Side-chain substitutions in a nanobody against a cyclic nucleotide-binding domain-containing protein

The target was a cyclic nucleotide-binding domain-containing protein from Dermacoccaceae.

Target sequence, possibly a single domain: MSSAQLKQILAGIDLFTGLSPAAIAQIAESGSNFRSGPGSNVITEGSKDSGLRVVLQGSANVVVGGEDRGQIGVGDYVGELSMIDGAPRSATITAGPEGVETFALSPMAFMPLVRNDGDIAAALLKTLVARLRKVEAAQK

Starting nanobody, numbered sequentially rather than by an antibody scheme: QLQLVESGGGLVQAGGSMRLSCAASGSISGYLMGWHRQAPGKQRELVAAILVGAIIYDDSVKGRFTISRDNTKNTVYLQMNSLKVEDTAVYYCARINRFDLENVYWGQGTQVTVSS

Predicted structure:
């Protein structure tokens, strides 16, 4: 997976909408790539290993509550809000028949970027406030 | 268990100023912190939120209120200037759990009363 391809994928993630190319590059440099062999577990539903996962090569299967929810492929991502809210994983992800390569960015790796880049902090805050207001409106 | 303790509320005349403080029993660094208020008979509403250096205000208080934080003292502040009667409310400090936005850690609140 090329650095340019990763940056294009990251720039398309809702949380990162409007970030500069330099900010996207910093995000890309703060994560790590992982390879998972065919059928191996990548993410377990209910686990507390929060953060963003982006499919770089191959495919993965998504299971929620034991039910198959289909495949994700190159450019698909999960957990961008888990990187923010740290919620337990809402799905199990297993590597597809050819395996999968993923990019991972943890909350611990992400927060220094938020501290050092006001554009990243502002984007994060806008997302969290928008969600909070929806939660509060639903309460009455 | 995190505890938030608000102070600084009271009675103030319209046009006046007041500063609220919220002392946290634990670290607030890197957390989403906010001030909410609840007027009599109304829903609790977000007034201001701060995450690191980013800040958002409700439109009704923009230009009059300033949220700030001191991470070394685990304290969040709300400076309220040009107060209006409609700012009368109980003000609550919140650490908004970014892991569960439905479960907010609330203080007990401090009353702000703005008289005409």

All structures and binding outcomes here were predicted, and none was measured.

The first trial was L51I in CDR2, where the leucine rested against the target's helical L124 and L125. The modelled interaction got weaker, so the starting design remained the reference. The variant could not be placed reliably, but isoleucine branches closer to the backbone and may have fitted the helix less well.

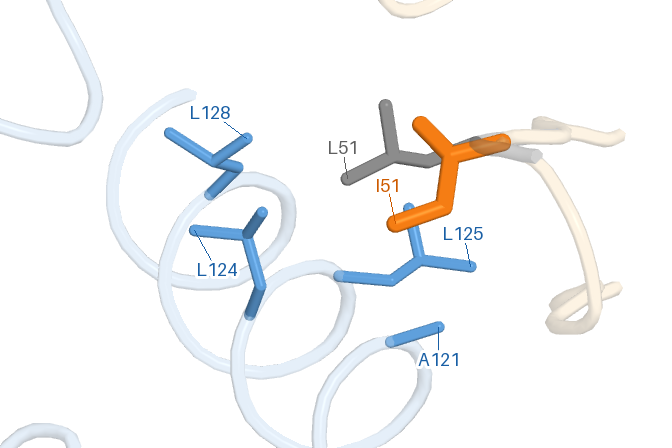
L51I overlaid on the reference pose near target L124 and L125, with the old side chain gray, the new one orange and target residues blue. In every panel, a dashed line is a polar contact in that particular model; some don't hold up in repeat predictions, and the text doesn't count them.

L101V shortened a CDR3 residue that touched target R131 and V135. It scored about level with the reference and was not kept. In a shifted pose, valine held R131 but lost V135, and binder V52 left target R115, suggesting that those lost contacts mattered little.

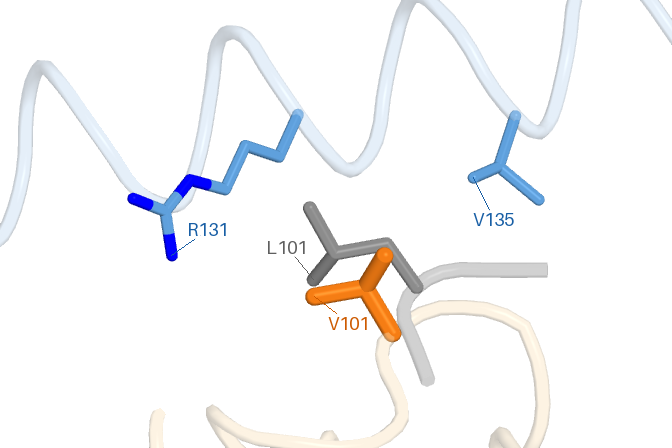
L101V near target R131 and V135, with the old binder overlaid on the new pose.

In CDR2, V52M replaced a valine lying against target V114 and R115. The predicted effect was neutral, and valine stayed. The variant's pose was too uncertain to say what methionine did.

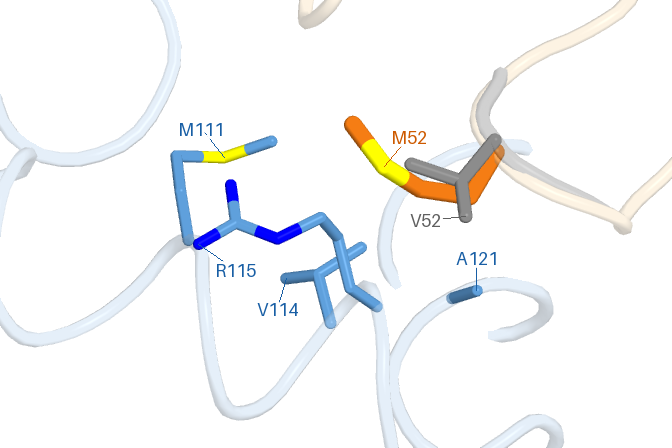
V52M overlaid on the reference pose near target V114 and R115.

A54L enlarged a CDR2 alanine that met target A121, A122 and L125. It came out behind in the prediction. No dependable pose emerged, though a backbone this close to a helix probably left too little room for leucine.

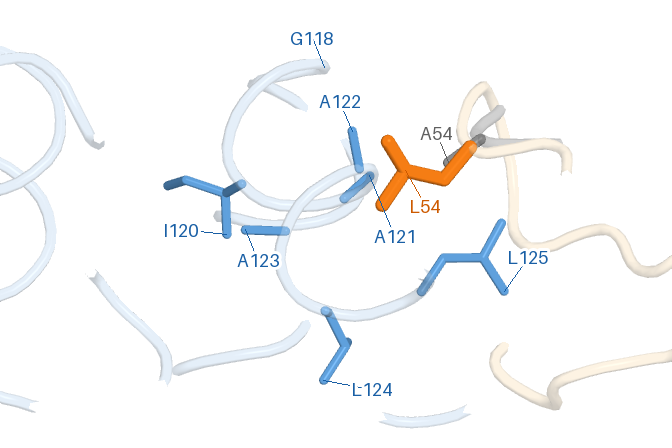
A54L overlaid on the reference pose near target A121, A122 and L125.

Next came R98I in CDR3, where arginine leaned on target I84. The modelled interaction got much stronger, and this variant became the reference. Isoleucine contacted target L81 and L128, while binder L51 lost target L124. A compact hydrocarbon likely suited this leucine-rich patch better than a long, charged side chain that is costly to take out of water.

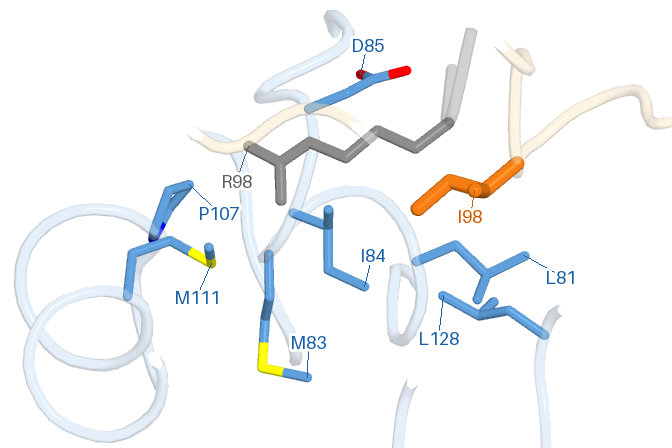
R98I with target L81, I84 and L128.

I98P then altered that isoleucine between target L81 and L128. The variant scored below the new reference. The pose moved, proline kept only L128, and binder L51 regained target L124. Proline probably lacked the reach to span both leucines, and its ring may also have constrained the loop.

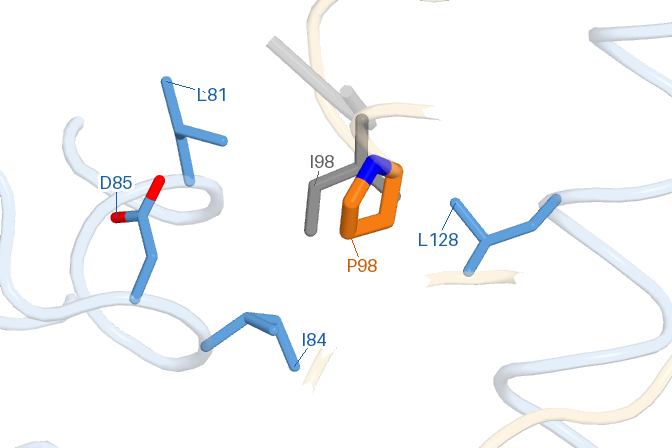
I98P with target L81, I84 and L128.

F99Y added a hydroxyl to a CDR3 phenylalanine that touched target L81. The predicted effect was negative. Tyrosine contacted target L81, D85 and A87, with hydrogen bonds to D85 and the backbone of L81 and S82. These bonds may not have repaid the cost of stripping water from the polar groups.

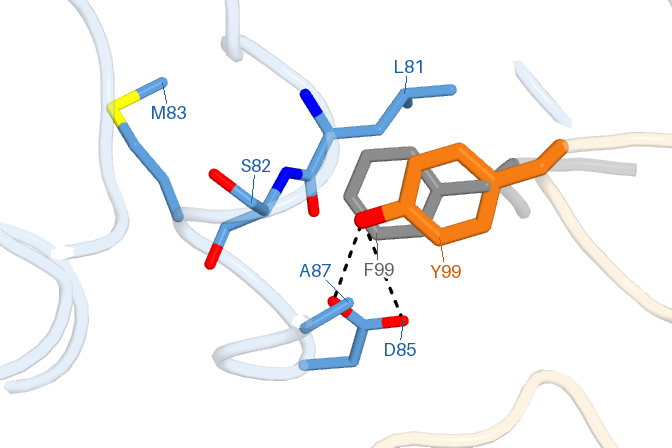
F99Y with target L81, S82, D85 and A87.

L101I moved the branch point of the CDR3 leucine, which now sat against target R131 and L132. It came out ahead in the prediction and was carried forward with R98I. Isoleucine touched the same residues, so the contacts did not explain the gain.

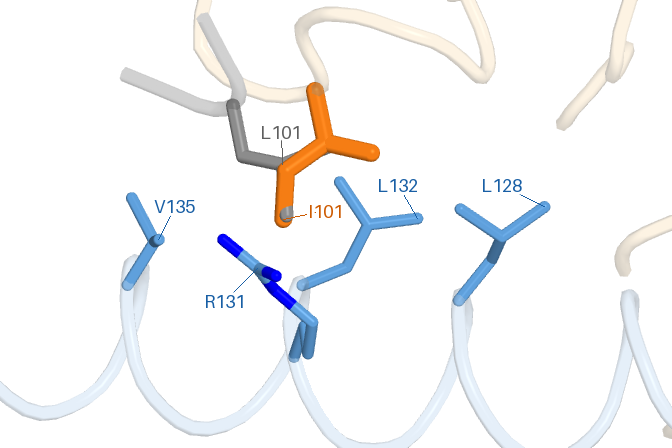
L101I near target R131 and L132, with the old binder overlaid on the new pose.

I98N put an amide where the reference's isoleucine met target L81, F110 and L128. The modelled interaction got much weaker. Asparagine retained only L81 as the pose shifted. Binder F99 traded target L15 and F110 for L128, and binder I101 traded target R131 for Q139. As with arginine, a polar group seemed poorly suited to this greasy surface.

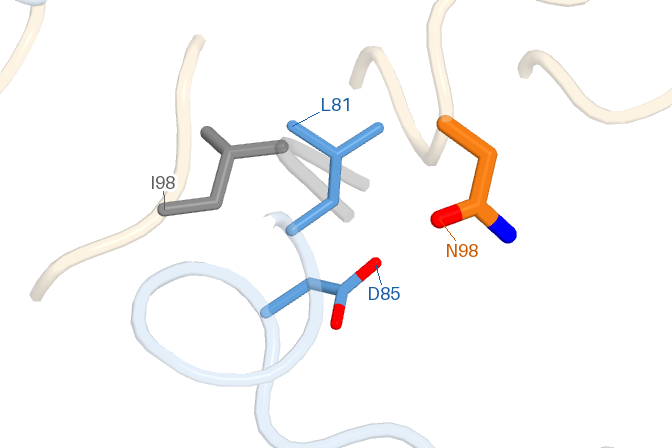
I98N near target L81 and D85, with the old binder overlaid on the new pose.

A54F introduced a ring at the CDR2 alanine facing target A121, A122 and L125. It scored far below the reference. There was no trustworthy pose, but the result agreed with A54L in suggesting a tight space.

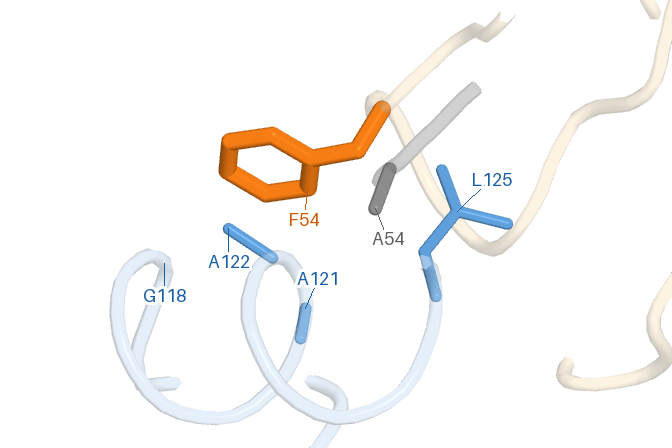
A54F with target A121, A122 and L125.

A49M lengthened another CDR2 alanine, which only grazed target L125 and V129. The predicted effect was positive, and the substitution joined R98I+L101I in the reference. Methionine settled against V129, its flexible, nonpolar chain probably filling a gap that alanine had left open.

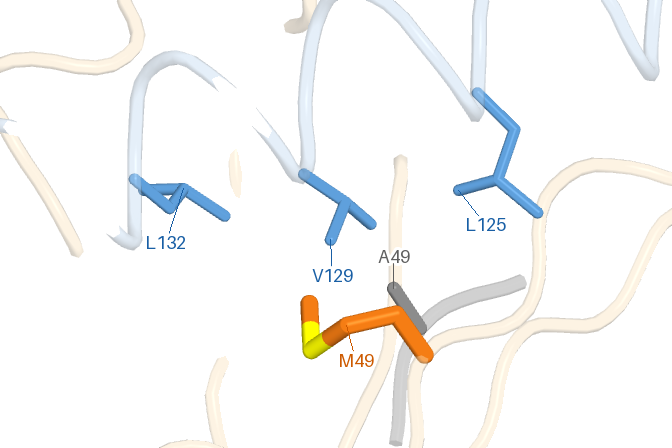
A49M with target L125, V129 and L132.

L51I was tried again in this background, where the leucine touched target L125. The variant came out far behind in the prediction. Its placement was again uncertain, but losses in both backgrounds suggested that leucine's shape mattered, beyond its hydrophobicity.

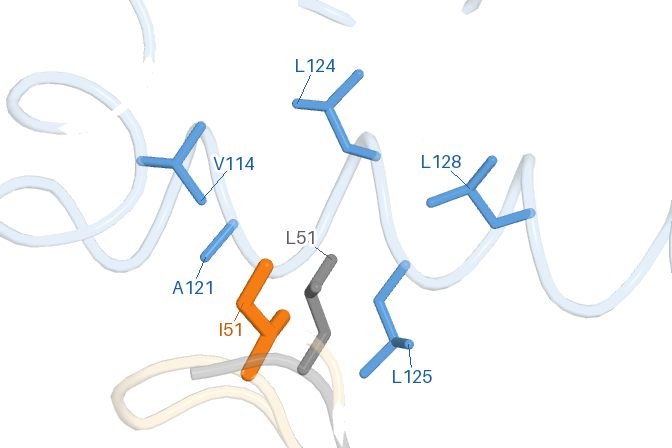
L51I with target L124, L125 and L128.

F99W enlarged the CDR3 ring, by now nestled among target L15, F16, E80, L81, M83, I84 and F110. The predicted effect was strongly negative. Tryptophan missed F16 and F110. Binder Y31 also lost target I84, binder I98 lost target L15, and binder N97 lost its hydrogen bond to target L81, although binder E102 gained target V135. The larger ring apparently could not sit in the pocket without disturbing its neighbours.

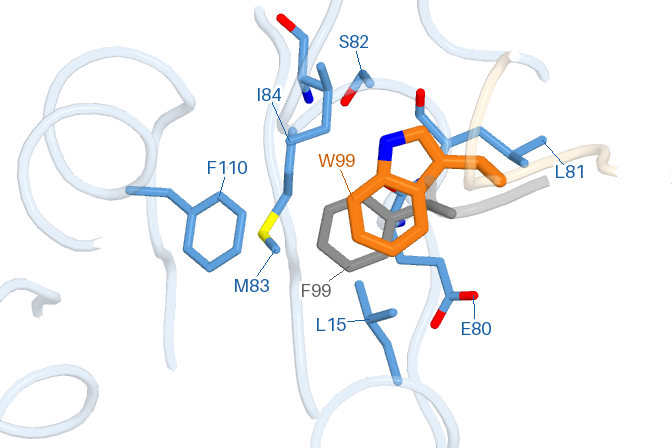
F99W with target L15, L81, I84 and F110.

N97K changed a CDR3 asparagine that touched target L81 and I84 and hydrogen-bonded to the L81 backbone. It scored far below the reference. Lysine merely brushed target E80. Binder Y31, L46 and I98 lost target I84, V129 and L15 respectively, while binder E102 picked up target V135. The short amide had probably anchored the loop in a way a long, charged chain could not.

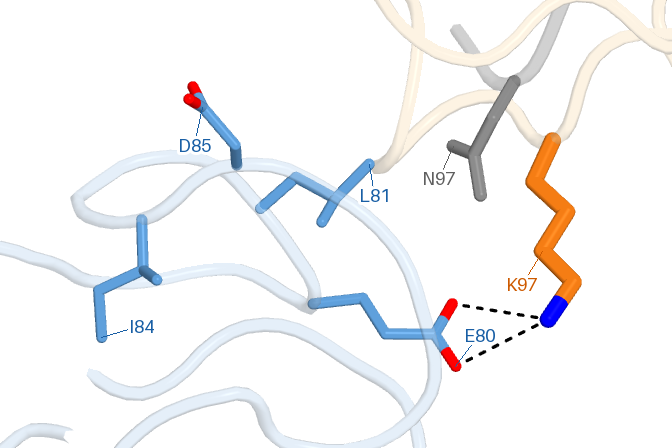
N97K with target E80, L81 and I84.

D100N removed the charge from a CDR3 aspartate beside target L81. The modelled interaction was essentially unchanged, and aspartate was retained. Asparagine made the same contact, so the charge seemed unimportant.

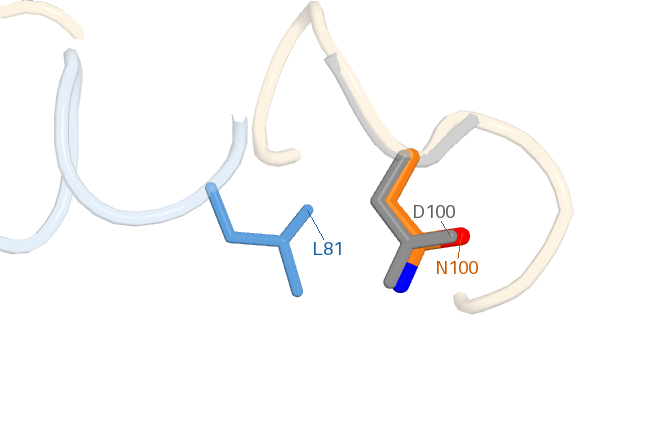
D100N with target L81.

V104G took the side chain off a CDR3 valine in marginal contact with target L132. The modelled interaction became far weaker. Glycine had no consistent partner on the target. Binder I101 gained target L132, but binder Y31 and N97 came away from target I84, and N97 lost its hydrogen bond. Valine may have supported the loop's shape, which flexible glycine would loosen.

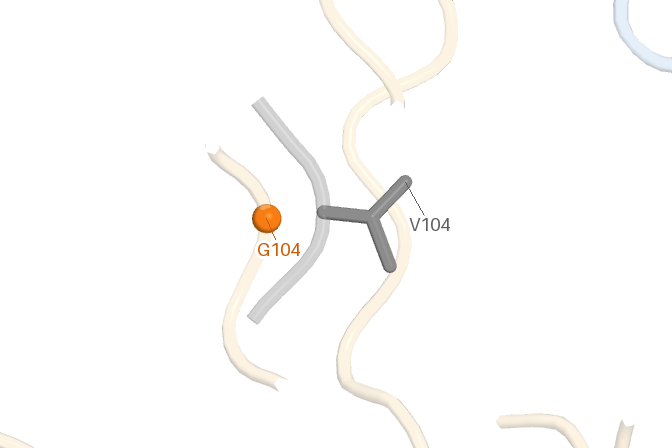
V104G with the old binder overlaid on the new pose and no target residue near enough to draw.

F99Y was repeated with phenylalanine now in the pocket that included target L15, F16 and F110. It finished far behind in the prediction. Tyrosine lay against target P107 and M111 instead, hydrogen-bonding to the P107 backbone, while its own backbone bonded to that of target I84. Binder I98 and E102 gained target M111 and V135 respectively, but binder Y31 and N97 lost target I84, and the N97 hydrogen bond broke. The hydroxyl was probably unwelcome in the largely nonpolar pocket.

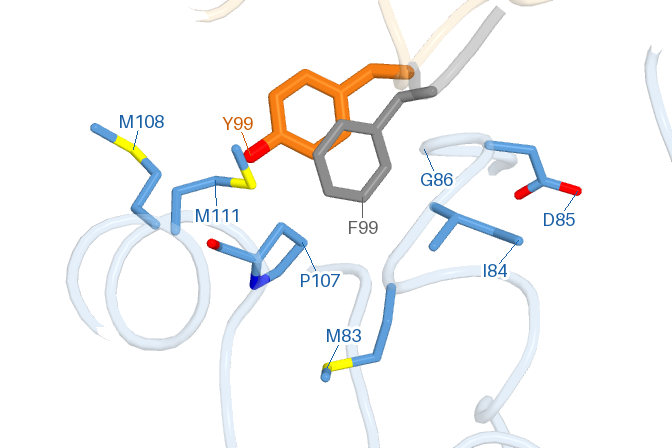
F99Y near target I84, P107 and M111, with the old binder overlaid on the new pose.

D58Q neutralized a CDR2 aspartate that formed a salt bridge with target R133. The variant scored below the reference. Glutamine found no lasting contact with the target, making the lost charge pair the likely cause.

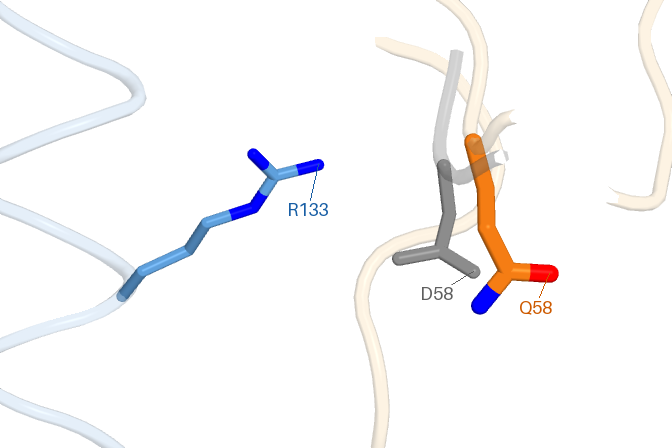
D58Q with target R133.

The best design overall was A49M+R98I+L101I, which scored far above the start and had a confidently predicted interface.

Its sequence: QLQLVESGGGLVQAGGSMRLSCAASGSISGYLMGWHRQAPGKQRELVAMILVGAIIYDDSVKGRFTISRDNTKNTVYLQMNSLKVEDTAVYYCARINIFDIENVYWGQGTQVTVSS

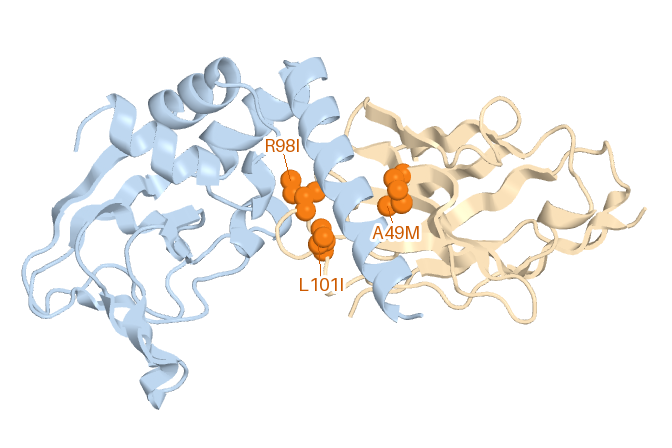
The whole final complex, with the target pale blue, the binder pale orange and the side chains of A49M+R98I+L101I as orange spheres.

Taken together, the predictions favored a binder that covered the target's nonpolar helical surfaces with closely fitting side chains. In CDR3, that meant isoleucine at 98, phenylalanine at 99 in the pocket around target L15, F16 and F110, and isoleucine at 101 beside target R131. They also favored keeping binder N97 for its hydrogen bond to the target backbone, and binder V104, probably for loop support. In CDR2, they favored methionine at 49 reaching target V129, leucine at 51 against target L125, a small alanine at 54, and aspartate at 58 opposite target R133.

Binder positions 52 and 100 tolerated the substitutions tried. The changes to avoid, by these predictions, were bulk at 54, isoleucine at 51, polar residues or proline at 98, a hydroxyl or larger ring at 99, lysine at 97, glycine at 104 and loss of the charge at 58.